# Substitutions in an antibody Fv against a clostridial RNA-binding protein

The target was an RNA-binding protein from Clostridia.

Target sequence: MEKRIMVGQIVKSKSGRDQGRYFLVSRISPEQKSVFLVDGDKRLLNNPKKKNLCHVQVTKMIAREIAEKIQKGVAPCDQEIKRYLKESKVD

Starting Fv, with each chain numbered sequentially: VH: QVQLVQSGAEVKKPGASVKVSCKASGYNFTATSMNWMRQAPGQGLEWMGFILDKLEWETYADKFQGRVTFTLDTSISTAYMELSRLRSDDTAVYYCARWVFTDSGEKTDYWGQGTLVTVSS VL: DVVMTQSPLSLPVTLGQPASISCRSSQSELDDFSFNTLHWYLQKPGQSPQLLIYLVSKRASGVPDRFSGSGSGTDFTLKISRVEAEDVGVYYCMQMRQARRTFGQGTKLEIK

A model of the two together, with the target as the first chain:
């Protein structure tokens, strides 16, 4: 009921070669079972990694400025995504 | 000055397809989505979907899924909306719009003038 | 998809008097990660729609301060403190949720 994933939300990969790495959700599949993941470094906005929701750990973090852009139909740049993830992981 | 100029009115028969163009001019802006709406005579606005080329993202409202396609020709700054298998209830004015309302820039949006598509037998 | 319900659908107003239009969402636009994504548009006779209010309460460029928006959750209101002749047209609320958009049915404002 309350577990919704949103564009701009930060997730952690649970599987594959990128297990343990953090990503930003750039878009969500129409059936809402898969997400498209970017990090502004190896997974750029024009080549996201598609993963099933069961393979990501949803965090409470959201890149609000970036999320606002995407939700309004304005593309962010890969540099600001990379910077956000780097600064947030320093926690 | 920013403008969105749409192609002219069209008359189509049921079962045909229509392709409406929307040419953007007068700006050097950050990439933004192109949205498509329609308005049947005497009715309200209806969102059809958008295309955002930098994300390679097209999304369509459920009602139009499978019948509408959005494309973009960046070399001539023109967006296209194609609606197939037309019915009489597709008679409407079709609008393109680019929404640019962020705190860092203009706090407004830009709409085309509208394209009347009439579907009649 | 979310349904946006406006009331009234027809609003005759005397010049110089206030007007109020409500918009109700079938789903709350607020949660831990949602933004207030409710916007208001005016379509004057014979024209394309134009943005009046964005993000519930912020006025678009060039919009007079007699227009104001408020609300949260499922209930939102557009107010005009003093109606002028140029305010005639159809007012729409529109919400964006996860990049999808839904318009209300429209409220036709007329001078009586």
């Amino acid at each position: 009921m309350e577990k919704r994933i949103m564009v701009g939300q930060i997730v952690k990969s649970k599987s594959g070669r990128d297990q343990g790495r953090y990503f930003l959700v750039s878009r969500i599949s129409p059936e809402q079972k898969s997400v498209f993941l970017v990090d502004g470094d190896k997974r750029l906005l024009n080549n996201p990694k598609k993963k099933n929701l069961c393979h990501v750990q949803v965090t409470k973090m959201i890149a609000r400025e970036i999320a606002e852009k995407i939700q309004k139909g304005v593309a962010p740049c890969d540099q600001e995504i990379k910077r956000y993830l780097k600064e947030s992981k320093v926690d | 000055q920013v403008q969105l100029v749409q192609s002219g009115a069209e008359v189509k028969k049921p079962g045909a397809s229509v392709k409406v163009s929307c040419k953007a001019s007068g700006y050097n802006f950050t990439a933004t989505s192109m949205n498509w709406m329609r308005q049947a005579p005497g009715q309200g606005l209806e969102w059809m979907g958008f295309i955002l080329d930098k994300l390679e993202w097209e999304t369509y409202a459920d009602k139009f899924q499978g019948r509408v396609t959005f494309t973009l020709d960046t070399s001539i700054s023109t967006a296209y909306m194609e609606l197939s298998r037309l019915r009489s209830d597709d008679t409407a004015v079709y609008y393109c719009a680019r929404w640019v309302f962020t705190d860092s820039g203009e706090k407004t949006d830009y709409w085309g003038q509208g394209t009347l598509v009439t579907v009649s037998s | 998809d979310v349904v946006m319900t406006q009331s009234p659908l027809s609003l005759p107003v005397t010049l110089g008097q206030p007007a109020s239009i409500s918009c109700r969402s079938s789903q709350s636009e607020l949660d831990d990660f949602s933004f207030n994504t409710l916007h208001w548009y005016l379509q004057k006779p014979g024209q394309s729609p134009q943005l009046l209010i964005y993000l519930v309460s912020k006025r678009a460029s060039g919009v007079p301060d007699r227009f104001s928006g408020s609300g949260s959750g499922t209930d939102f209101t557009l107010k005009i403190s003093r109606v002028e002749a140029e305010d005639v047209g159809v007012y729409y609320c529109m919400q964006m949720r996860q990049a999808r958009r839904t318009f209300g049915q429209g409220t036709k404002l007329e001078i009586k």

All structures and binding effects described here were computed predictions, and none was measured.

## Mutant 1: heavy p.Glu56Val, light p.Leu55Tyr and light p.Gln98Ile

Heavy p.Glu56Val removed a negative charge from CDR-H2, light p.Leu55Tyr added an aromatic ring to CDR-L2, and light p.Gln98Ile replaced an amide in CDR-L3 with a hydrophobic side chain. The starting Fv, which was the initial reference for comparison, could not be placed reliably on the target, so the original residues had no assignable contacts.

The predicted effect was essentially to leave binding as it was. The mutant's placement was also uncertain, and opposing effects among the substitutions could not be excluded. None was carried forward.

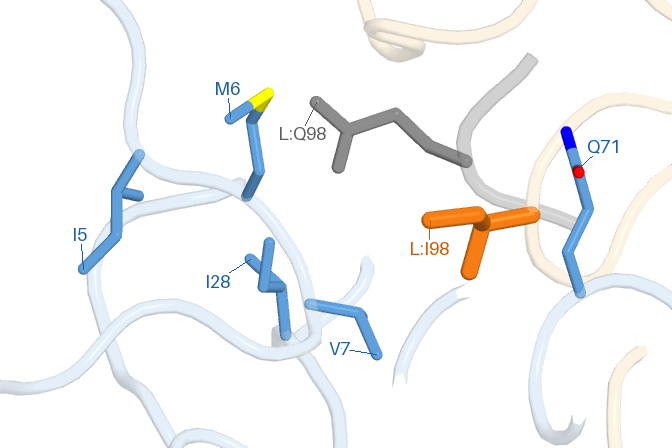
Light p.Gln98Ile is shown with the old side chain in gray, the new one in orange, and target Ile5, Met6, Val7, Ile28 and Gln71 in blue. These views use one predicted model apiece and draw its polar contacts as dashes; only those that persist from model to model count as bonds in the text.

## Mutant 2: heavy p.Leu52Ser and p.Lys54Tyr

In CDR-H2, heavy p.Leu52Ser exchanged a hydrophobic side chain for a small polar one, and heavy p.Lys54Tyr exchanged a positive charge for a ring. Neither original residue had known partners.

The pair was expected to weaken binding. No dependable binding geometry emerged to explain the loss, and the starting Fv remained the reference.

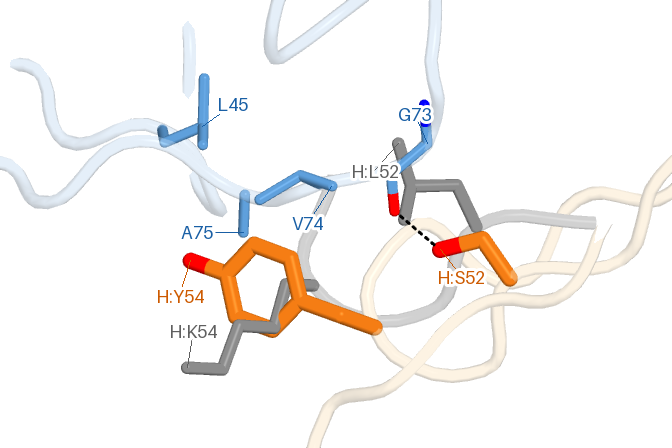
Heavy p.Lys54Tyr and p.Leu52Ser are shown with target Leu45, Gly73, Val74 and Ala75.

## Mutant 3: heavy p.Ala31Tyr and p.Trp57Gln

Heavy p.Ala31Tyr added an aromatic side chain to CDR-H1, while heavy p.Trp57Gln removed one from CDR-H2. The contacts of both positions were unresolved in the reference.

According to the structural model, the substitutions decreased binding to the target. The Fv's orientation stayed uncertain, and the loss could not be assigned to either change. Both were discarded.

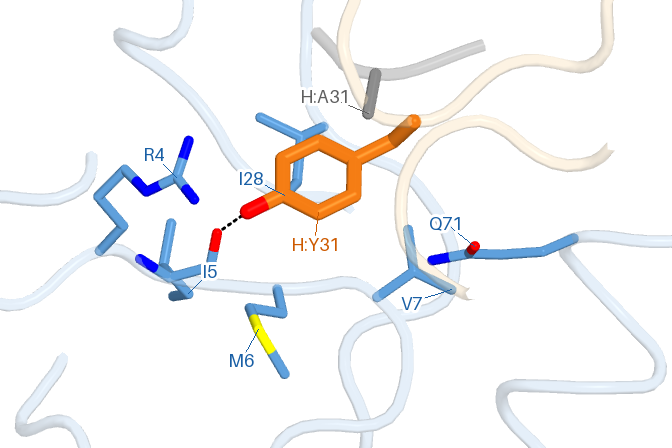
Heavy p.Ala31Tyr is shown with target Arg4, Ile5, Met6, Val7, Ile28 and Gln71, with the previous binder superimposed on the new pose.

## Mutant 4: heavy p.Ala31Leu, light p.Asp31Phe and light p.Phe33Trp

Heavy p.Ala31Leu in CDR-H1 was combined with light p.Asp31Phe and p.Phe33Trp in CDR-L1, enlarging three side chains whose partners were undefined.

The modelled result was a probable impairment of binding. The added hydrophobic bulk did not yield a credible complex, so no contacts accounted for the result. The reference was unchanged.

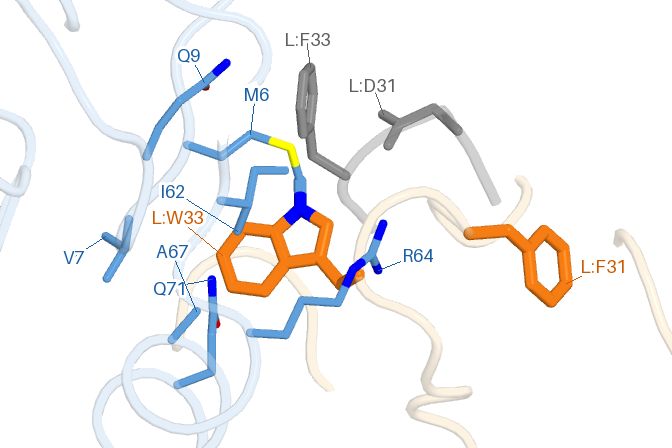
Light p.Phe33Trp and p.Asp31Phe are shown with target Met6, Val7, Gln9, Ile62, Arg64, Ala67 and Gln71.

## Mutant 5: heavy p.Leu55Val

Heavy p.Leu55Val shortened a hydrophobic CDR-H2 side chain that had no established contacts in the reference.

The computed effect was unfavorable for binding, and leucine was kept. Valine's shorter reach may have mattered, but the complex was too uncertain to show this.

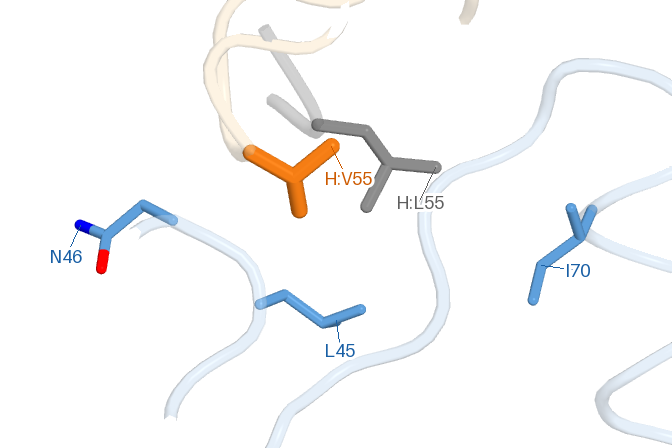
Heavy p.Leu55Val is shown with target Leu45, Asn46 and Ile70.

## Mutant 6: heavy p.Leu55Tyr

Heavy p.Leu55Tyr replaced the same leucine with a larger, hydroxyl-bearing aromatic residue.

What this did, in the prediction, was reduce binding. The Fv again lacked a well-defined position. Because both a smaller and a larger residue had fared worse, the site possibly preferred the size and shape of leucine, which was retained.

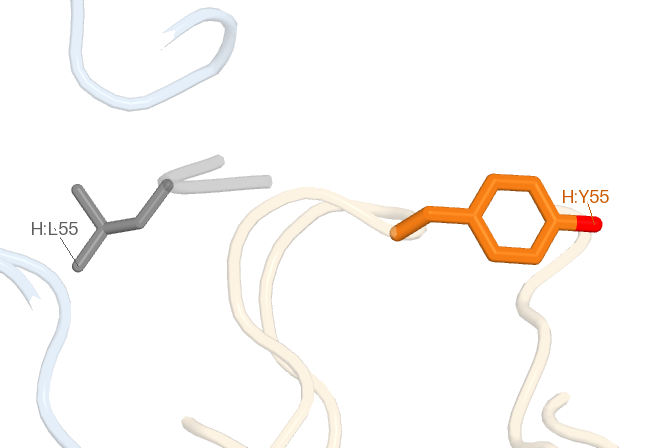
Heavy p.Leu55Tyr is shown with the previous binder superimposed on the new pose and no target residue near enough to draw.

## Mutant 7: heavy p.Leu52Tyr and p.Leu55Tyr

Heavy p.Leu52Tyr and p.Leu55Tyr put aromatic rings in place of two CDR-H2 leucines, neither of which had assigned partners.

The combination was expected to weaken binding and was not adopted. It gave no trustworthy contacts. The result agreed with that for heavy p.Leu55Tyr alone and left the contribution of heavy position 52 unresolved.

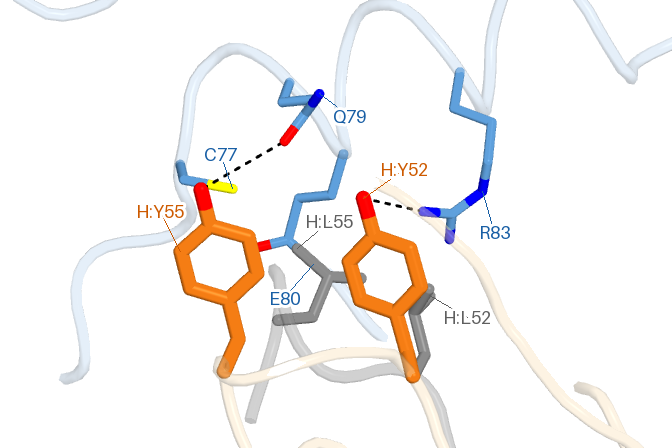
Heavy p.Leu55Tyr and p.Leu52Tyr are shown with target Cys77, Gln79, Glu80 and Arg83, with the previous binder superimposed on the new pose.

## Mutant 8: heavy p.Glu56Asn

Heavy p.Glu56Asn replaced a CDR-H2 carboxylate, whose contacts were unknown, with a shorter, neutral amide.

In the structural model, the substitution increased binding to the target. The Fv could now be placed with confidence, and heavy Asn56 rested against target Asn46. A compact polar side chain plausibly fitted this target loop better than glutamate, although the effects of length and charge were not separated. Valine, also short and neutral, had been tested only alongside other changes, with no net gain. This mutant became the reference.

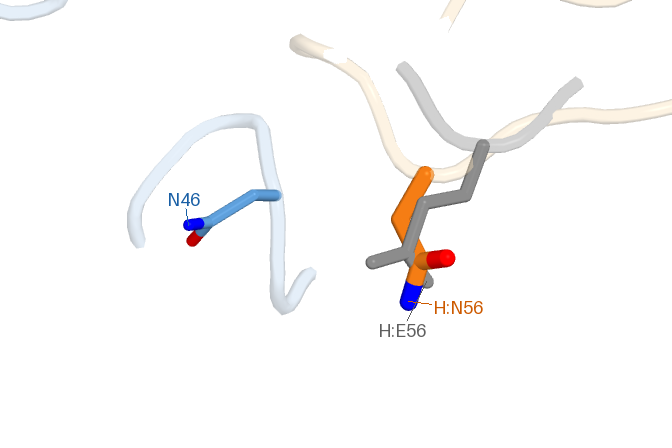
Heavy p.Glu56Asn is shown with target Asn46.

## Mutant 9: heavy p.Leu55Gly

Heavy p.Leu55Gly removed a side chain that, in the new reference, lay against target Leu45 and Ala75.

The prediction was a severe impairment of binding. The complex lost its defined geometry, suggesting that leucine anchored CDR-H2 by bridging hydrophobic residues from two target loops. Glycine may also have loosened the backbone. A close fit here was consistent with the earlier valine and tyrosine results, and leucine was kept.

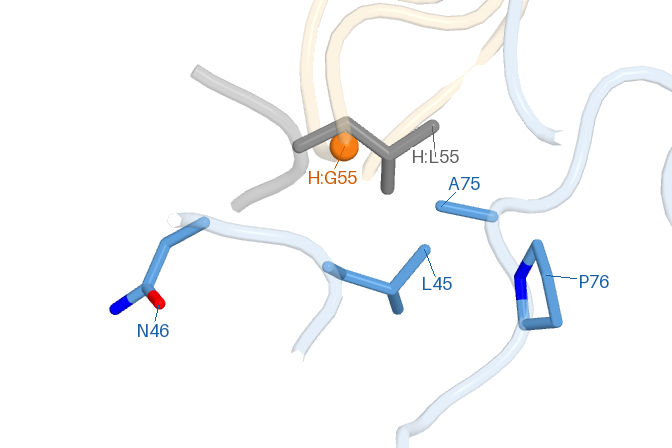
Heavy p.Leu55Gly is shown with target Leu45, Asn46, Ala75 and Pro76.

## Mutant 10: heavy p.Thr32Phe and light p.Arg97Asp

Heavy p.Thr32Phe enlarged a CDR-H1 residue that only grazed target Gly73 and Val74. Light p.Arg97Asp reversed the charge of a CDR-L3 residue in marginal contact with target Gln71.

The computed effect was strongly favorable for binding. Heavy Phe32 packed against target Val74, and light Asp97 formed a salt bridge with target Arg4. In CDR-L1, light Asp32 gained a salt bridge to target Lys3, and light Phe35 gained contact with target Met6 and Ile62.

The charge reversal probably suited the target's basic N-terminal residues, while the ring probably covered nonpolar surface that threonine had left exposed. Neither substitution was tested alone, so the gain belonged to the pair. Both entered the reference.

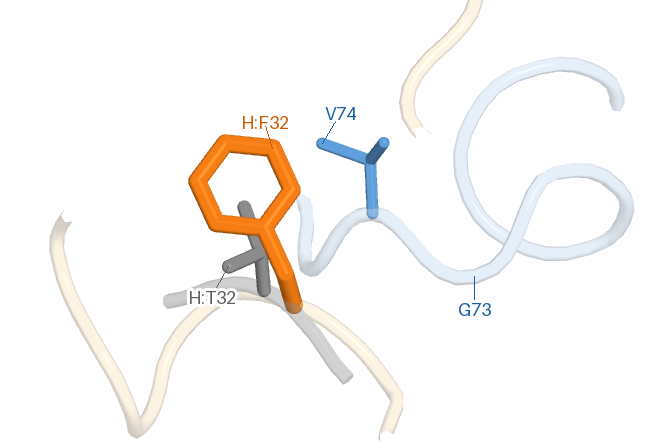
Heavy p.Thr32Phe is shown with target Gly73 and Val74.

## Mutant 11: light p.Met96Ile

Light p.Met96Ile introduced a branched side chain in CDR-L3, where methionine had only brushed target Gln71 and Lys72.

The substitution was expected to improve binding. Light Ile96 sat against target Gln71, and light Arg101 gained a hydrogen bond to the backbone of that glutamine, although light Phe33 lost its backbone hydrogen bond to target Arg64. The less flexible isoleucine may have seated the loop more firmly against the end of the target helix. It was carried forward.

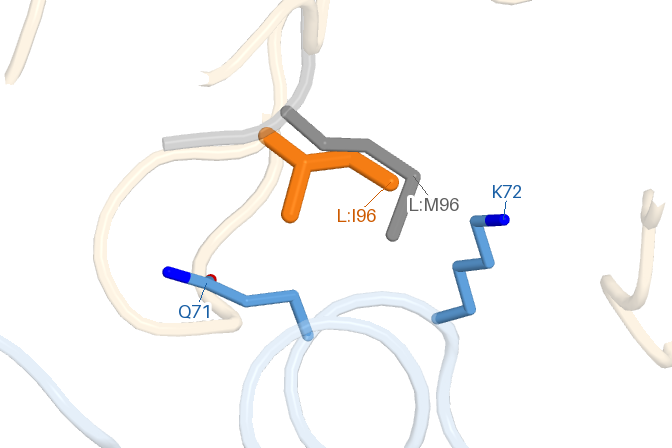
Light p.Met96Ile is shown with target Gln71 and Lys72.

## Mutant 12: heavy p.Leu55Ile and light p.Ser34Phe

Heavy p.Leu55Ile shifted the branch point of the side chain spanning target Leu45 and Ala75. Light p.Ser34Phe enlarged a CDR-L1 residue that scarcely reached target Arg64.

According to the structural model, the pair decreased binding. Heavy Ile55 kept contact with target Leu45 but not Ala75, while light Phe34 lay against target Met6 and Gln71. Heavy Leu52 picked up target Ala75, and light Glu29 formed a salt bridge with target Arg4. However, heavy Val100 lost its packing with target Val74, as did light Phe35 with target Arg64.

The new contacts apparently did not offset those lost. A preference for leucine at heavy position 55 fitted the result, but the added ring could also have been responsible. Neither substitution was kept.

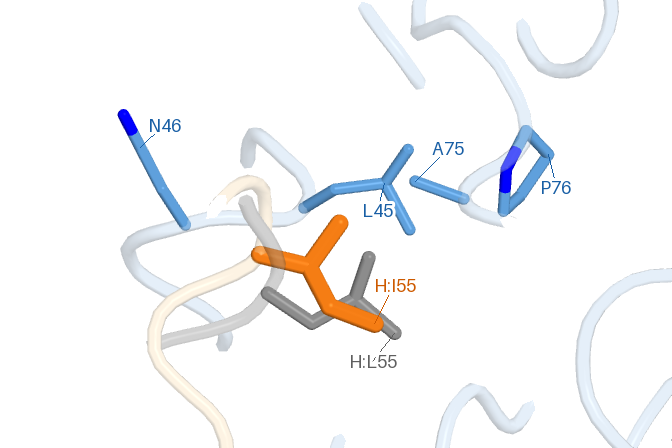
Heavy p.Leu55Ile is shown with target Leu45, Asn46, Ala75 and Pro76.

## Mutant 13: heavy p.Trp57Gln

Heavy p.Trp57Gln, now tested alone, removed a CDR-H2 indole that contacted target Arg27 and Ile70.

The model indicated a probable impairment of binding. Heavy Gln57 still met target Arg27 but no longer packed with Ile70. The hydrogen bond from the heavy Asn56 backbone to target Arg27 disappeared, as did the contact between light Phe35 and target Ile62. The broad indole likely spanned the target strand and helix in a way that glutamine could not. Tryptophan was retained.

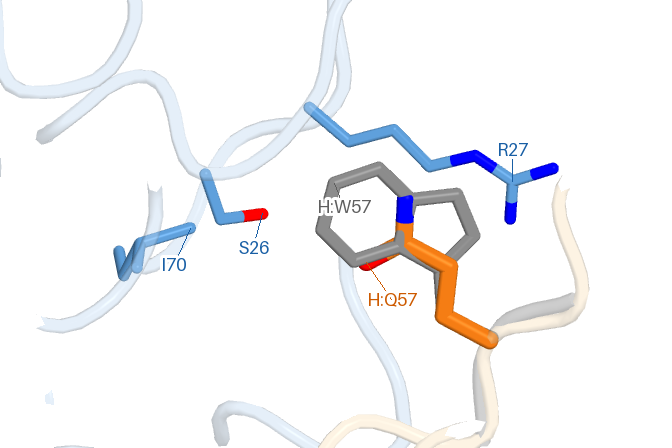
Heavy p.Trp57Gln is shown with target Ser26, Arg27 and Ile70.

## Mutant 14: light p.Phe35His

Light p.Phe35His placed a smaller, more polar ring in CDR-L1, where phenylalanine had nestled among target Met6, Ile62, Arg64, Ala67 and Glu68.

The predicted effect was unfavorable for binding. Light His35 made only glancing contact with target Glu68, and light Gln98 lost its hydrogen bond to the target Ile5 backbone. New packing of heavy Leu55 with target Ile70, and of light Phe33 with target Arg64 and Ala67, did not compensate. Histidine was probably a poor match for a patch formed by nonpolar residues and the aliphatic stems of charged ones. The reference was unchanged.

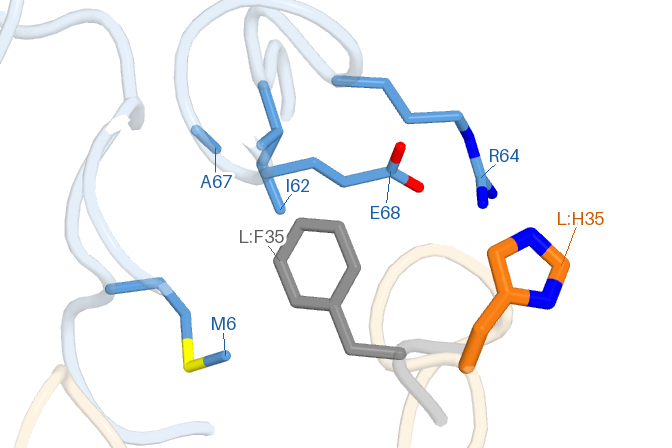
Light p.Phe35His is shown with target Met6, Ile62, Arg64, Ala67 and Glu68.

## Mutant 15: heavy p.Phe32Leu, p.Glu58Asp and p.Trp99Leu

Heavy p.Phe32Leu replaced the CDR-H1 ring lying against target Val74. Heavy p.Glu58Asp shortened a CDR-H2 residue with no persistent target contact, and heavy p.Trp99Leu removed bulk from a CDR-H3 residue that just reached target Lys72.

Their net predicted effect was to boost binding. Heavy Leu32 maintained the packing with target Val74, heavy Asp58 had no stable partner, and heavy Leu99 only skimmed target Lys72. These unchanged contacts did not explain the gain, and no single substitution could be credited. All three were retained.

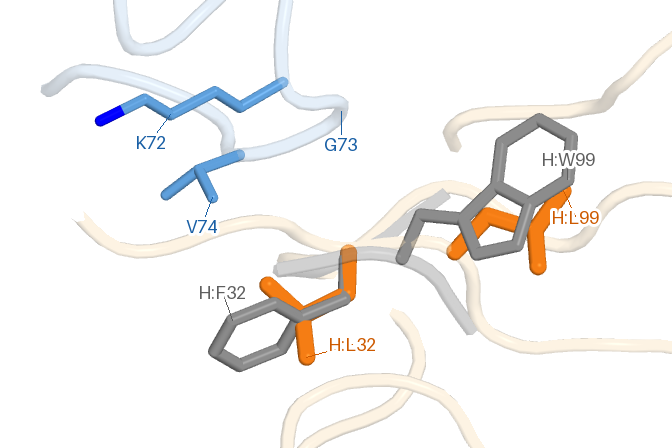
Heavy p.Phe32Leu and p.Trp99Leu are shown with target Lys72, Gly73 and Val74.

## Combined substitutions and target preferences

Mutant 15 was the best design overall and was predicted to bind far better than the starting Fv. It differed from the start by heavy p.Thr32Leu, p.Glu56Asn, p.Glu58Asp and p.Trp99Leu, and by light p.Met96Ile and p.Arg97Asp.

Final Fv: VH: QVQLVQSGAEVKKPGASVKVSCKASGYNFTALSMNWMRQAPGQGLEWMGFILDKLNWDTYADKFQGRVTFTLDTSISTAYMELSRLRSDDTAVYYCARLVFTDSGEKTDYWGQGTLVTVSS VL: DVVMTQSPLSLPVTLGQPASISCRSSQSELDDFSFNTLHWYLQKPGQSPQLLIYLVSKRASGVPDRFSGSGSGTDFTLKISRVEAEDVGVYYCMQIDQARRTFGQGTKLEIK

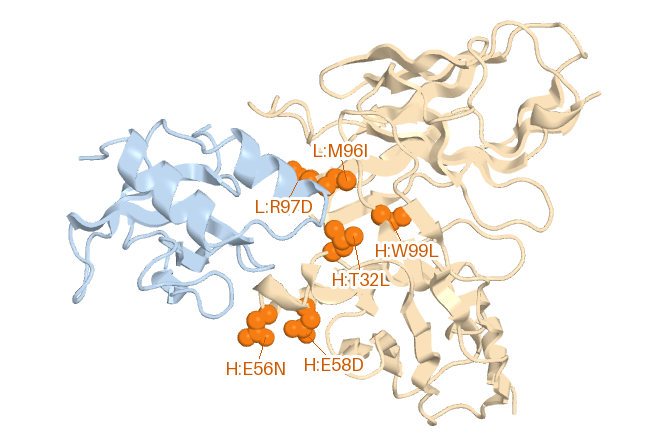
The final complex is shown with the target in pale blue, the binder in pale orange, and side chains differing from the start as orange spheres.

In the heavy chain, the predictions favored leucine at position 55, bridging target Leu45 and Ala75; a short neutral amide at 56, beside target Asn46; and tryptophan at 57, across target Arg27 and Ile70. The better designs also had a hydrophobic residue at heavy 32 against target Val74. In the confidently modelled final complex, backbone hydrogen bonds joined heavy Ala31 to target Ala75, heavy Ser33 to target Gly73, and heavy Leu55 and Asn56 to target Arg27.

In the light chain, the predictions favored a nonpolar ring at position 35, against target Ala67 and Glu68, and isoleucine at 96, against target Gln71. The better designs paired aspartates at light 32 and 97 with target Lys3 and Arg4, respectively. In the final complex, the amide of light Gln98 bonded to the backbone of target Ile5 and Val7.

The predictions disfavored shrinking or enlarging heavy Leu55 and replacing heavy Trp57 or light Phe35 with smaller polar residues. Extra hydrophobic bulk offered no general advantage and appeared useful only where it matched a nonpolar patch on the target.